Our target was CST complex subunit TEN1, isoform X2, from Neognathae: MAQRRWCEMLPNAGVYYFPWEINSSVPEGEALRTFGRLCCYDLARSEAVLTAQHHTTQYRVCVDTKFVEPFQAQLGSLYMVLGEVEHREETSCSYSQVRVL

We started from this nanobody, numbered sequentially along its chain: QVQLVESGGGLVQPGGSLRLSCAASGSIFKYNLRGWYRQAPGKQRELVAHIFSDGSTRYADSVKGRFTISRDNAKNTVYLQMNSLKPEDTAVYYCNEFAFELPGGILPVPPGGESWGQGTQVTVSS

Predicted starting complex, target first:
């Protein structure tokens, strides 16, 4: 519901980023599009992980699916994501994720 | 189903230019990510450039500043302008499309939404 309204209000929303470009230098709350292959999904935490290859390195993008649940994850499938960047600090580390809108 | 046909490949001297074309036909999706990939002998296929249906572009570092991806939505065609070509650009160039039914959220590529052309050879030699 909220996802559809957001897209209707911002039809060209989000700069396209390669997954490996999403890091702490991207402003908090910036709308972006990215792309990757779904490697895992934790329903209880509403967390998905997309992967992408850059040169010889596989990069991971953490995706918060909270606002689009229920989410029918198809592991191994290629996904396009439109969301907002969130920078998080948990326990012993910090990381960036994309909150799906 | 979308069918993709590449053209414009060939033999060129270092420092030269080529323009590749990728015409799409069949069931055209409004929201799509079109791109060019290349595969050199003995190497894995690598991304060269992407262009989304709204015109947004991204480039591999190795071609940034030398290559330009563009699209003509009226002709359903994507172009790759390759300037200042180097021998290391020698490869088979493939265009592709990842199609989406909606503009946002988190959506998988639907069945039949991943399409690849058969490739066009680009050879840069002195």
């Amino acid at each position: 519901m909220a996802q559809r309204r957001w897209c209707e209000m911002l039809p060209n929303a989000g700069v396209y980023y390669f997954p490996w470009e999403i890091n702490s230098s991207v402003p908090e709350g910036e709308a972006l599009r990215t792309f990757g292959r779904l490697c895992c999904y934790d329903l209880a935490r509403s967390e998905a992980v997309l992967t992408a290859q850059h040169h010889t390195t596989q990069y991971r993008v953490c995706v918060d699916t909270k606002f689009v649940e229920p989410f029918q994850a198809q592991l191994g499938s290629l996904y396009m994501v439109l969301g907002e960047v969130e920078h998080r600090e948990e326990t012993s580390c910090s990381y960036s994720q994309v909150r799906v809108l | 189903q979308v069918q993709l046909v590449e053209s414009g490949g060939g033999l060129v001297q270092p420092g030269g230019s080529l323009r590749l074309s990728c015409a799409a036909s069949g069931s055209i999706f409004k929201y799509n990510l079109r791109g060019w990939y290349r595969q050199a002998p003995g190497k894995q296929r690598e991304l060269v450039a992407h262009i989304f249906s709204d015109g947004s572009t991204r480039y591999a570092d190795s071609v940034k500043g030398r290559f330009t991806i563009s699209r003509d939505n009226a002709k359903n065609t994507v172009y790759l302008q390759m300037n200042s070509l180097k021998p290391e650009d020698t490869a088979v160039y493939y265009c592709n499309e990842f199609a989406f039914e909606l503009p946002g959220g988190i959506l998988p590529v639907p069945p039949g939404g991943e399409s690849w052309g058969q490739g066009t050879q680009v050879t840069v030699s002195s």

Every structure and outcome here was predicted by a model, and none was measured in an experiment.

The first trial was V109→H, in the binder's CDR3, and its predicted affinity sank below that of the starting design, our baseline. The valine had rested against target L78, and their backbones had shared a hydrogen bond. The model could not place the variant reliably, so we could only infer that a larger, more polar histidine suited this hydrophobic spot poorly.

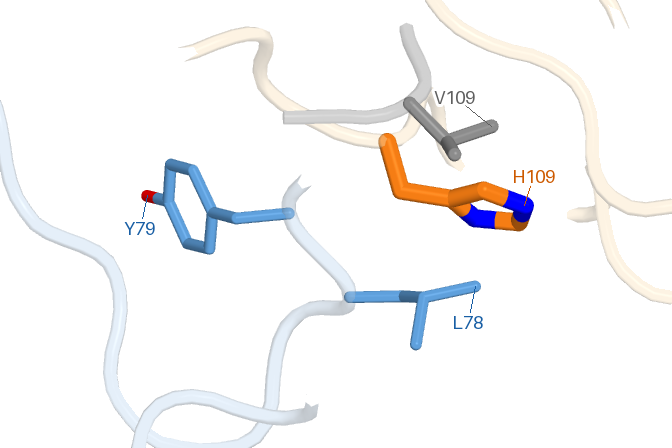
V109→H beside target L78 and Y79, with the old side chain in gray, the new one in orange and target residues in blue. These views use one predicted model apiece and draw its polar contacts as dashes; the text follows the consensus of the predictions, so the two can differ.

Next came L33→E + F52→Y, in CDR1 and CDR2, and for predicted binding the pair was detrimental. Binder L33 had touched target Y16, F35 and M80, while binder F52 had met target R33 and M80. No trustworthy structure emerged. Burying a charge among nonpolar neighbours was a plausible cause, though the tyrosine could have contributed.

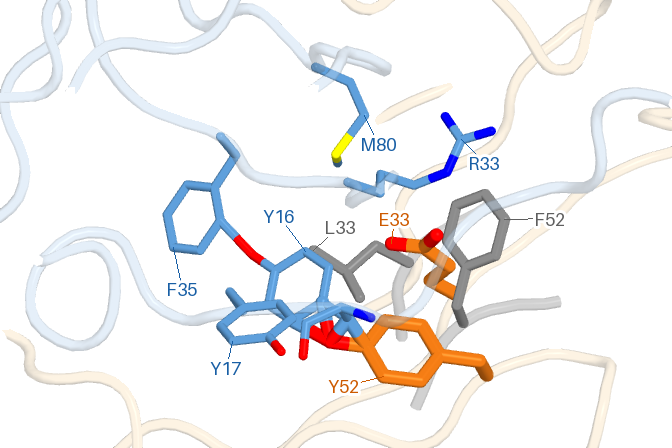
L33→E + F52→Y among target Y16, Y17, R33, F35 and M80.

When R58→S was modeled in CDR2, the complex was about as stable as before. Serine kept the hydrogen bond to the backbone of target Y16 and still touched that residue, but gave up arginine's contact with target F18 and its salt bridge to E21. Those two interactions therefore seemed dispensable. A tie did not displace the baseline, so arginine stayed.

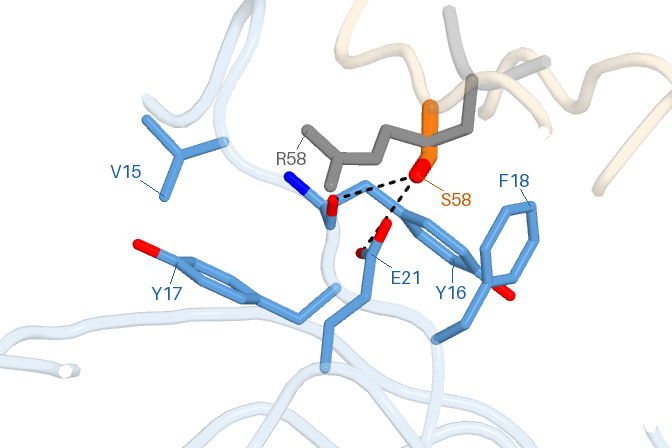
R58→S near target Y16, F18 and E21.

With L107→Y + V109→I, both in CDR3, predicted affinity stayed level with the baseline. Their hydrogen bonds to target M80 and L78 survived, as did the packing against L78, although binder H50 lost its hydrogen bond to target Y16. Both positions bonded backbone to backbone, which may explain their tolerance of these side chains.

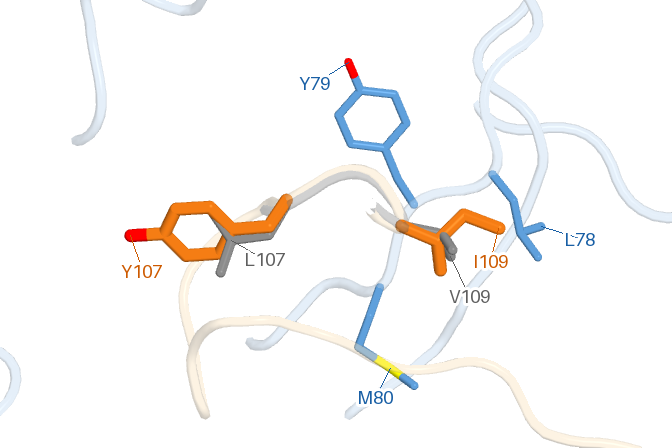
L107→Y + V109→I alongside target L78, Y79 and M80.

As far as computed binding went, F52→H was harmful. The phenylalanine had lain against target R33 and M80, and the variant's placement was uncertain. Histidine offered a ring too, but perhaps one too small and polar for a methionine and the long stem of an arginine.

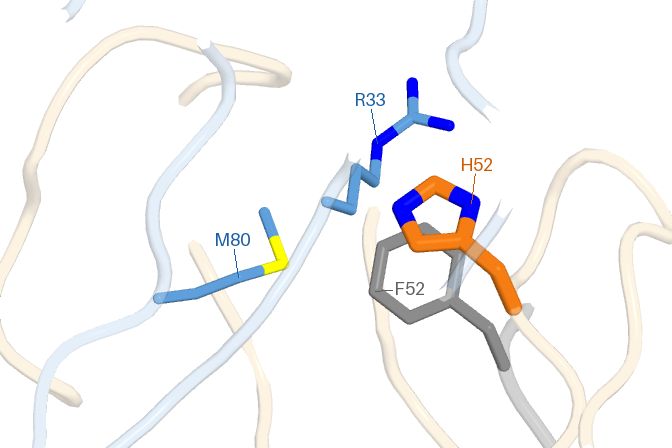
F52→H next to target R33 and M80.

Modeling G105→I, in CDR3, destabilized the complex. Glycine had made a main-chain hydrogen bond with target L82, and the variant gave no dependable geometry. A branched side chain may have crowded the site or denied the loop a shape that glycine adopts easily.

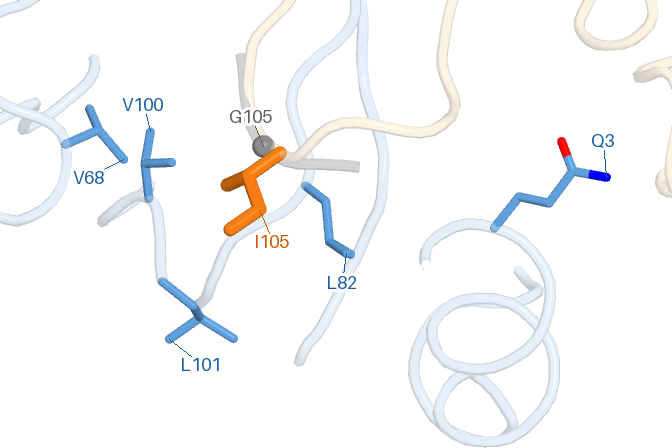
G105→I amid target V68, L82, V100 and L101.

The F98→Q variant, also in CDR3, fell below the baseline in predicted affinity. The ring had been packed against target F35 and L78. Where glutamine would sit was unresolved, but a flexible, polar amide was probably a poor partner for those two hydrophobic residues.

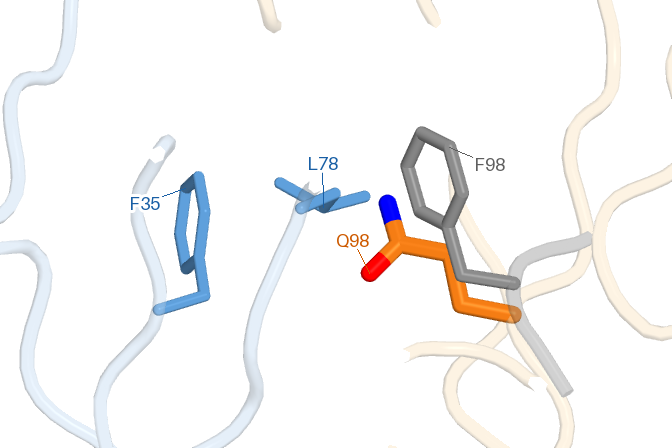
F98→Q facing target F35 and L78.

For binding the target, D54→S + R58→L in CDR2 was predicted to be a setback. It removed two charges that had formed salt bridges, binder D54 with target R33 and binder R58 with target E21. With two mutations and no reliable structure, we could not divide the blame.

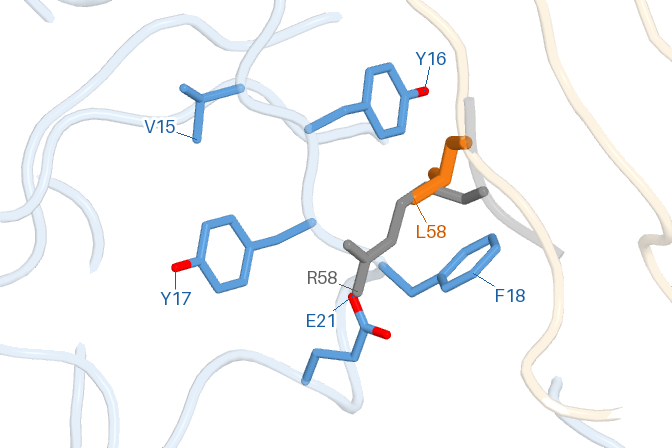
R58→L, one mutation of the pair, with target Y16, F18 and E21.

When D54→E was modeled, the stability of the complex was essentially unaffected. Glutamate made the same salt bridge to target R33 as aspartate, so the extra carbon apparently neither helped nor hurt. The starting design remained our baseline.

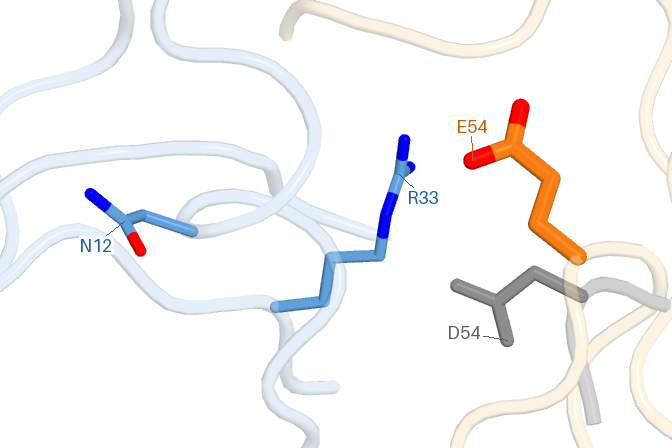
D54→E close to target N12 and R33.

With F52→E + I106→K, predicted affinity dropped far below the baseline. Binder I106, in CDR3, had nestled among target F71, Y79, V81 and V100, while binder F52 had covered target R33 and M80. The model found no convincing arrangement. Putting charges into two largely nonpolar contacts was the likely cost, though neither mutation was tested alone.

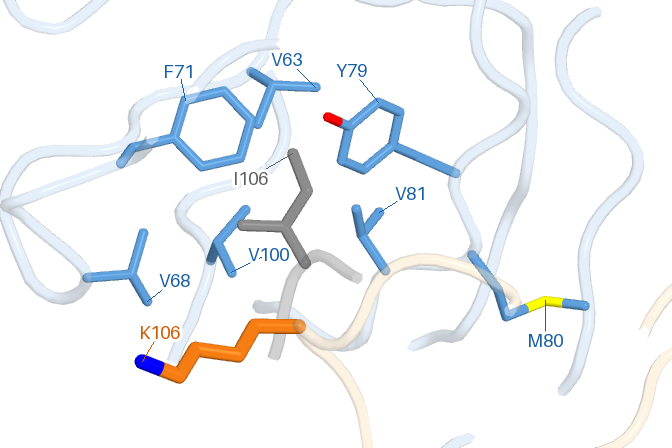
I106→K, from this pair, surrounded by target F71, Y79, V81 and V100.

In terms of expected binding, L33→W + R58→E was detrimental. The bound structure was again uncertain. Tryptophan may have overfilled leucine's space beside target Y16, F35 and M80, or glutamate may have repelled target E21, which arginine had attracted.

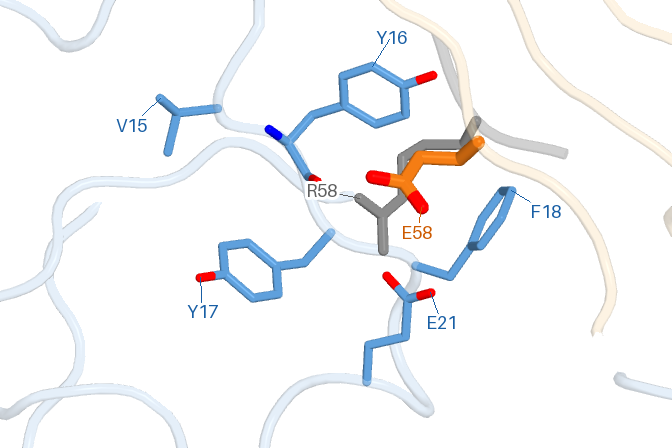
R58→E, one of the two mutations, near target Y16, F18 and E21.

When F98→W was modeled, the complex was stabilized, and this variant became the baseline. Tryptophan touched the same target residues as phenylalanine, F35 and L78, and presumably covered them more fully. Set beside the loss with glutamine, this suggested a patch that rewarded a broad aromatic surface.

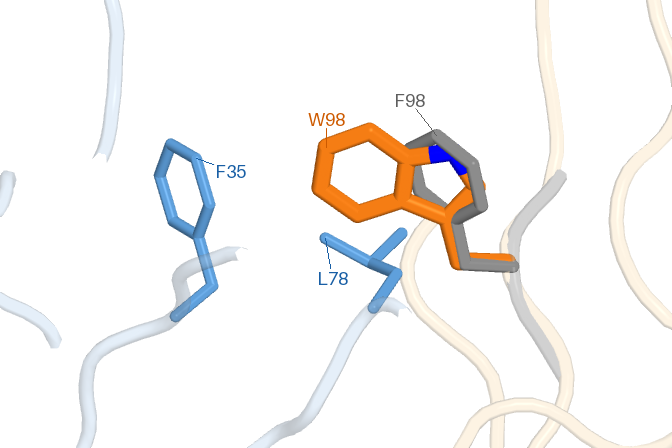
F98→W against target F35 and L78.

Adding D54→W raised predicted affinity above that baseline, and the mutation was carried forward. In the baseline's structure, the aspartate had only grazed target G14 and no longer formed its salt bridge. Tryptophan lay against target P11, N12 and R33 and hydrogen-bonded to the backbone of P11, while binder P103 also gained contact with that proline. An indole offers both a wide face and a hydrogen bond donor, and this site seemed to use both.

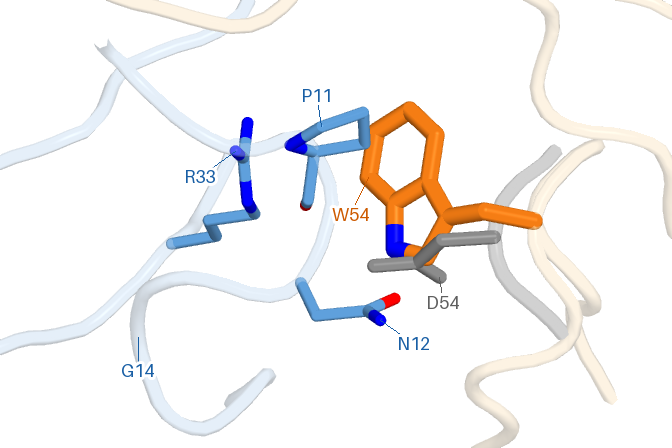
D54→W with target P11, N12, G14 and R33.

For predicted binding, R58→L on its own was severely detrimental, so it was dropped. Arginine had touched target Y16, Y17 and F18, paired with E21 and hydrogen-bonded to the Y16 backbone. The leucine variant could not be placed with confidence. Since serine had been tolerated, albeit in an earlier baseline, leucine's inability to make that hydrogen bond looked a likelier cause than the missing charge.

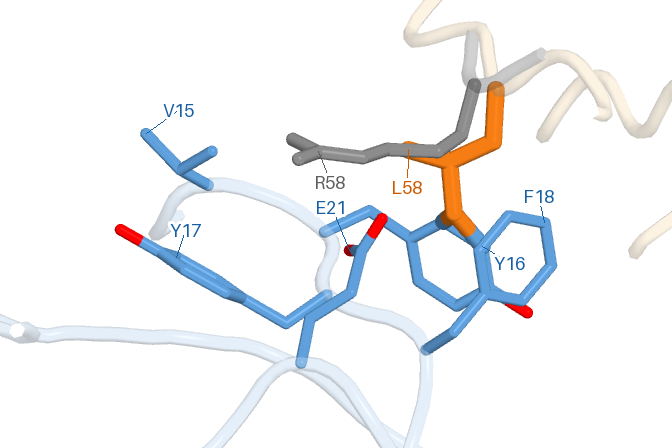
R58→L beside target Y16, Y17, F18 and E21.

Modeling F52→W + L107→Q stabilized the complex, and both mutations joined the baseline. In the preceding structure, binder F52 had touched target Y16 and M80, and tryptophan now reached R33 as well. Glutamine kept the backbone bond to target M80 and also leaned on that residue, while binder L33 lost contact with it. A larger ring against the arginine may have helped, but either mutation could have supplied the gain.

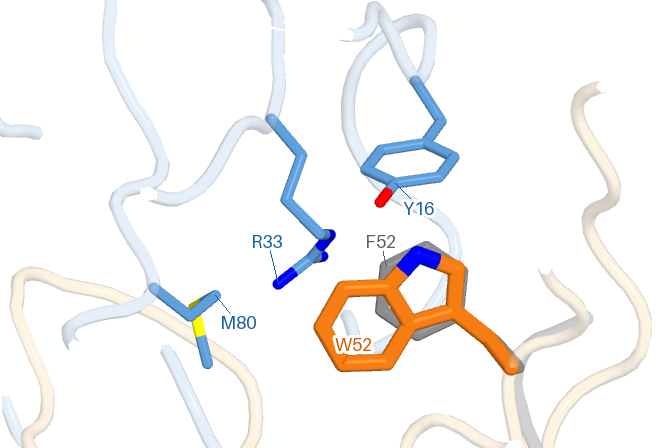
F52→W, from this pair, with target Y16, R33 and M80.

The W54→E variant's predicted affinity sank below the baseline, so tryptophan stayed. Glutamate formed a salt bridge with target R33 but surrendered the packing on P11, N12 and R33 and the hydrogen bond to P11. Binder P103 also lost a backbone hydrogen bond to target R33, although binder L33 gained contact with target Y16. The charge pair was apparently worth less than the indole's contacts.

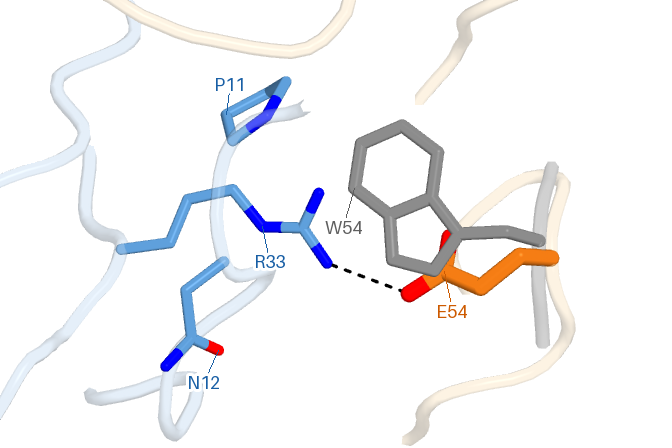
W54→E near target P11, N12 and R33.

As far as predicted binding went, G104→W in CDR3 was neutral, and it was not kept. Glycine had only brushed target C7, R33, M80 and L82, whereas tryptophan settled against target L10. The contacts did not explain why this added packing brought no gain.

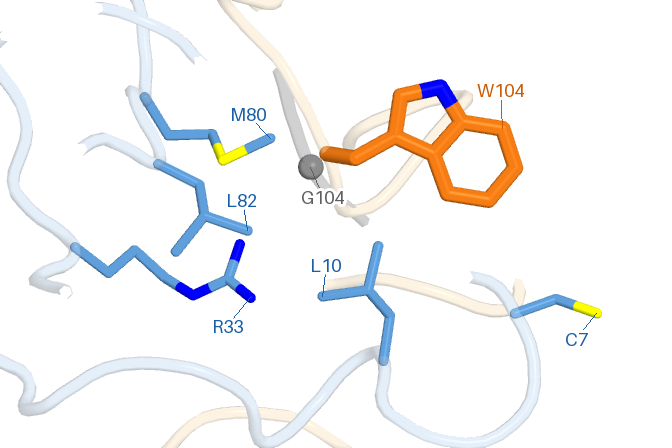
G104→W among target C7, L10, R33, M80 and L82.

The best design overall thus carried F52→W + D54→W + F98→W + L107→Q. It was predicted to bind far better than the start, with a confidently modeled interface, and this was its sequence: QVQLVESGGGLVQPGGSLRLSCAASGSIFKYNLRGWYRQAPGKQRELVAHIWSWGSTRYADSVKGRFTISRDNAKNTVYLQMNSLKPEDTAVYYCNEWAFELPGGIQPVPPGGESWGQGTQVTVSS

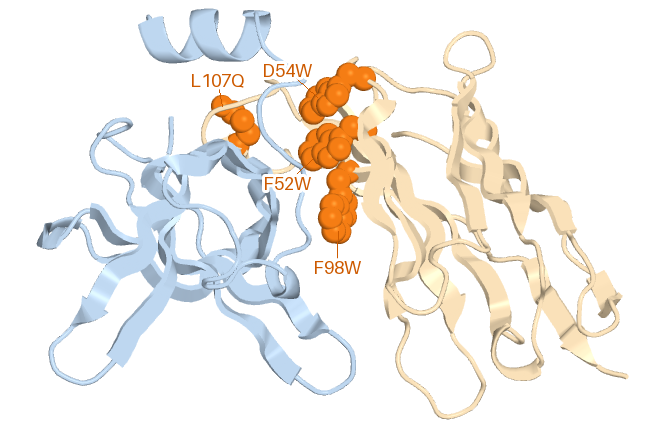
The whole final complex, with the target in pale blue, the binder in pale orange and side chains that differ from the start as orange spheres.

So what did this target want from a binder? The predictions favored broad aromatic side chains at particular sites: tryptophan at binder position 98 against target F35 and L78, and at 54 against target P11, N12 and R33. They also favored tryptophan at 52, over target Y16, R33 and M80, though it was tested only together with glutamine at 107. At binder position 58, they preferred a side chain able to hydrogen-bond to the backbone of target Y16, as arginine and serine did.

Along CDR3, the favored designs kept backbone bonds from binder positions 105, 107 and 109 to target L82, M80 and L78. They had glycine at 105, isoleucine in the hydrophobic pocket at 106 and an aliphatic residue at 109, while 107 accepted more variety. The predictions argued against histidine at 52 or 109, glutamine at 98, leucine at 58, isoleucine at 105 and a return to an acid at 54. Less certainly, since the evidence came from paired mutations, they also disfavored charges at the binder's nonpolar positions 33, 52 and 106.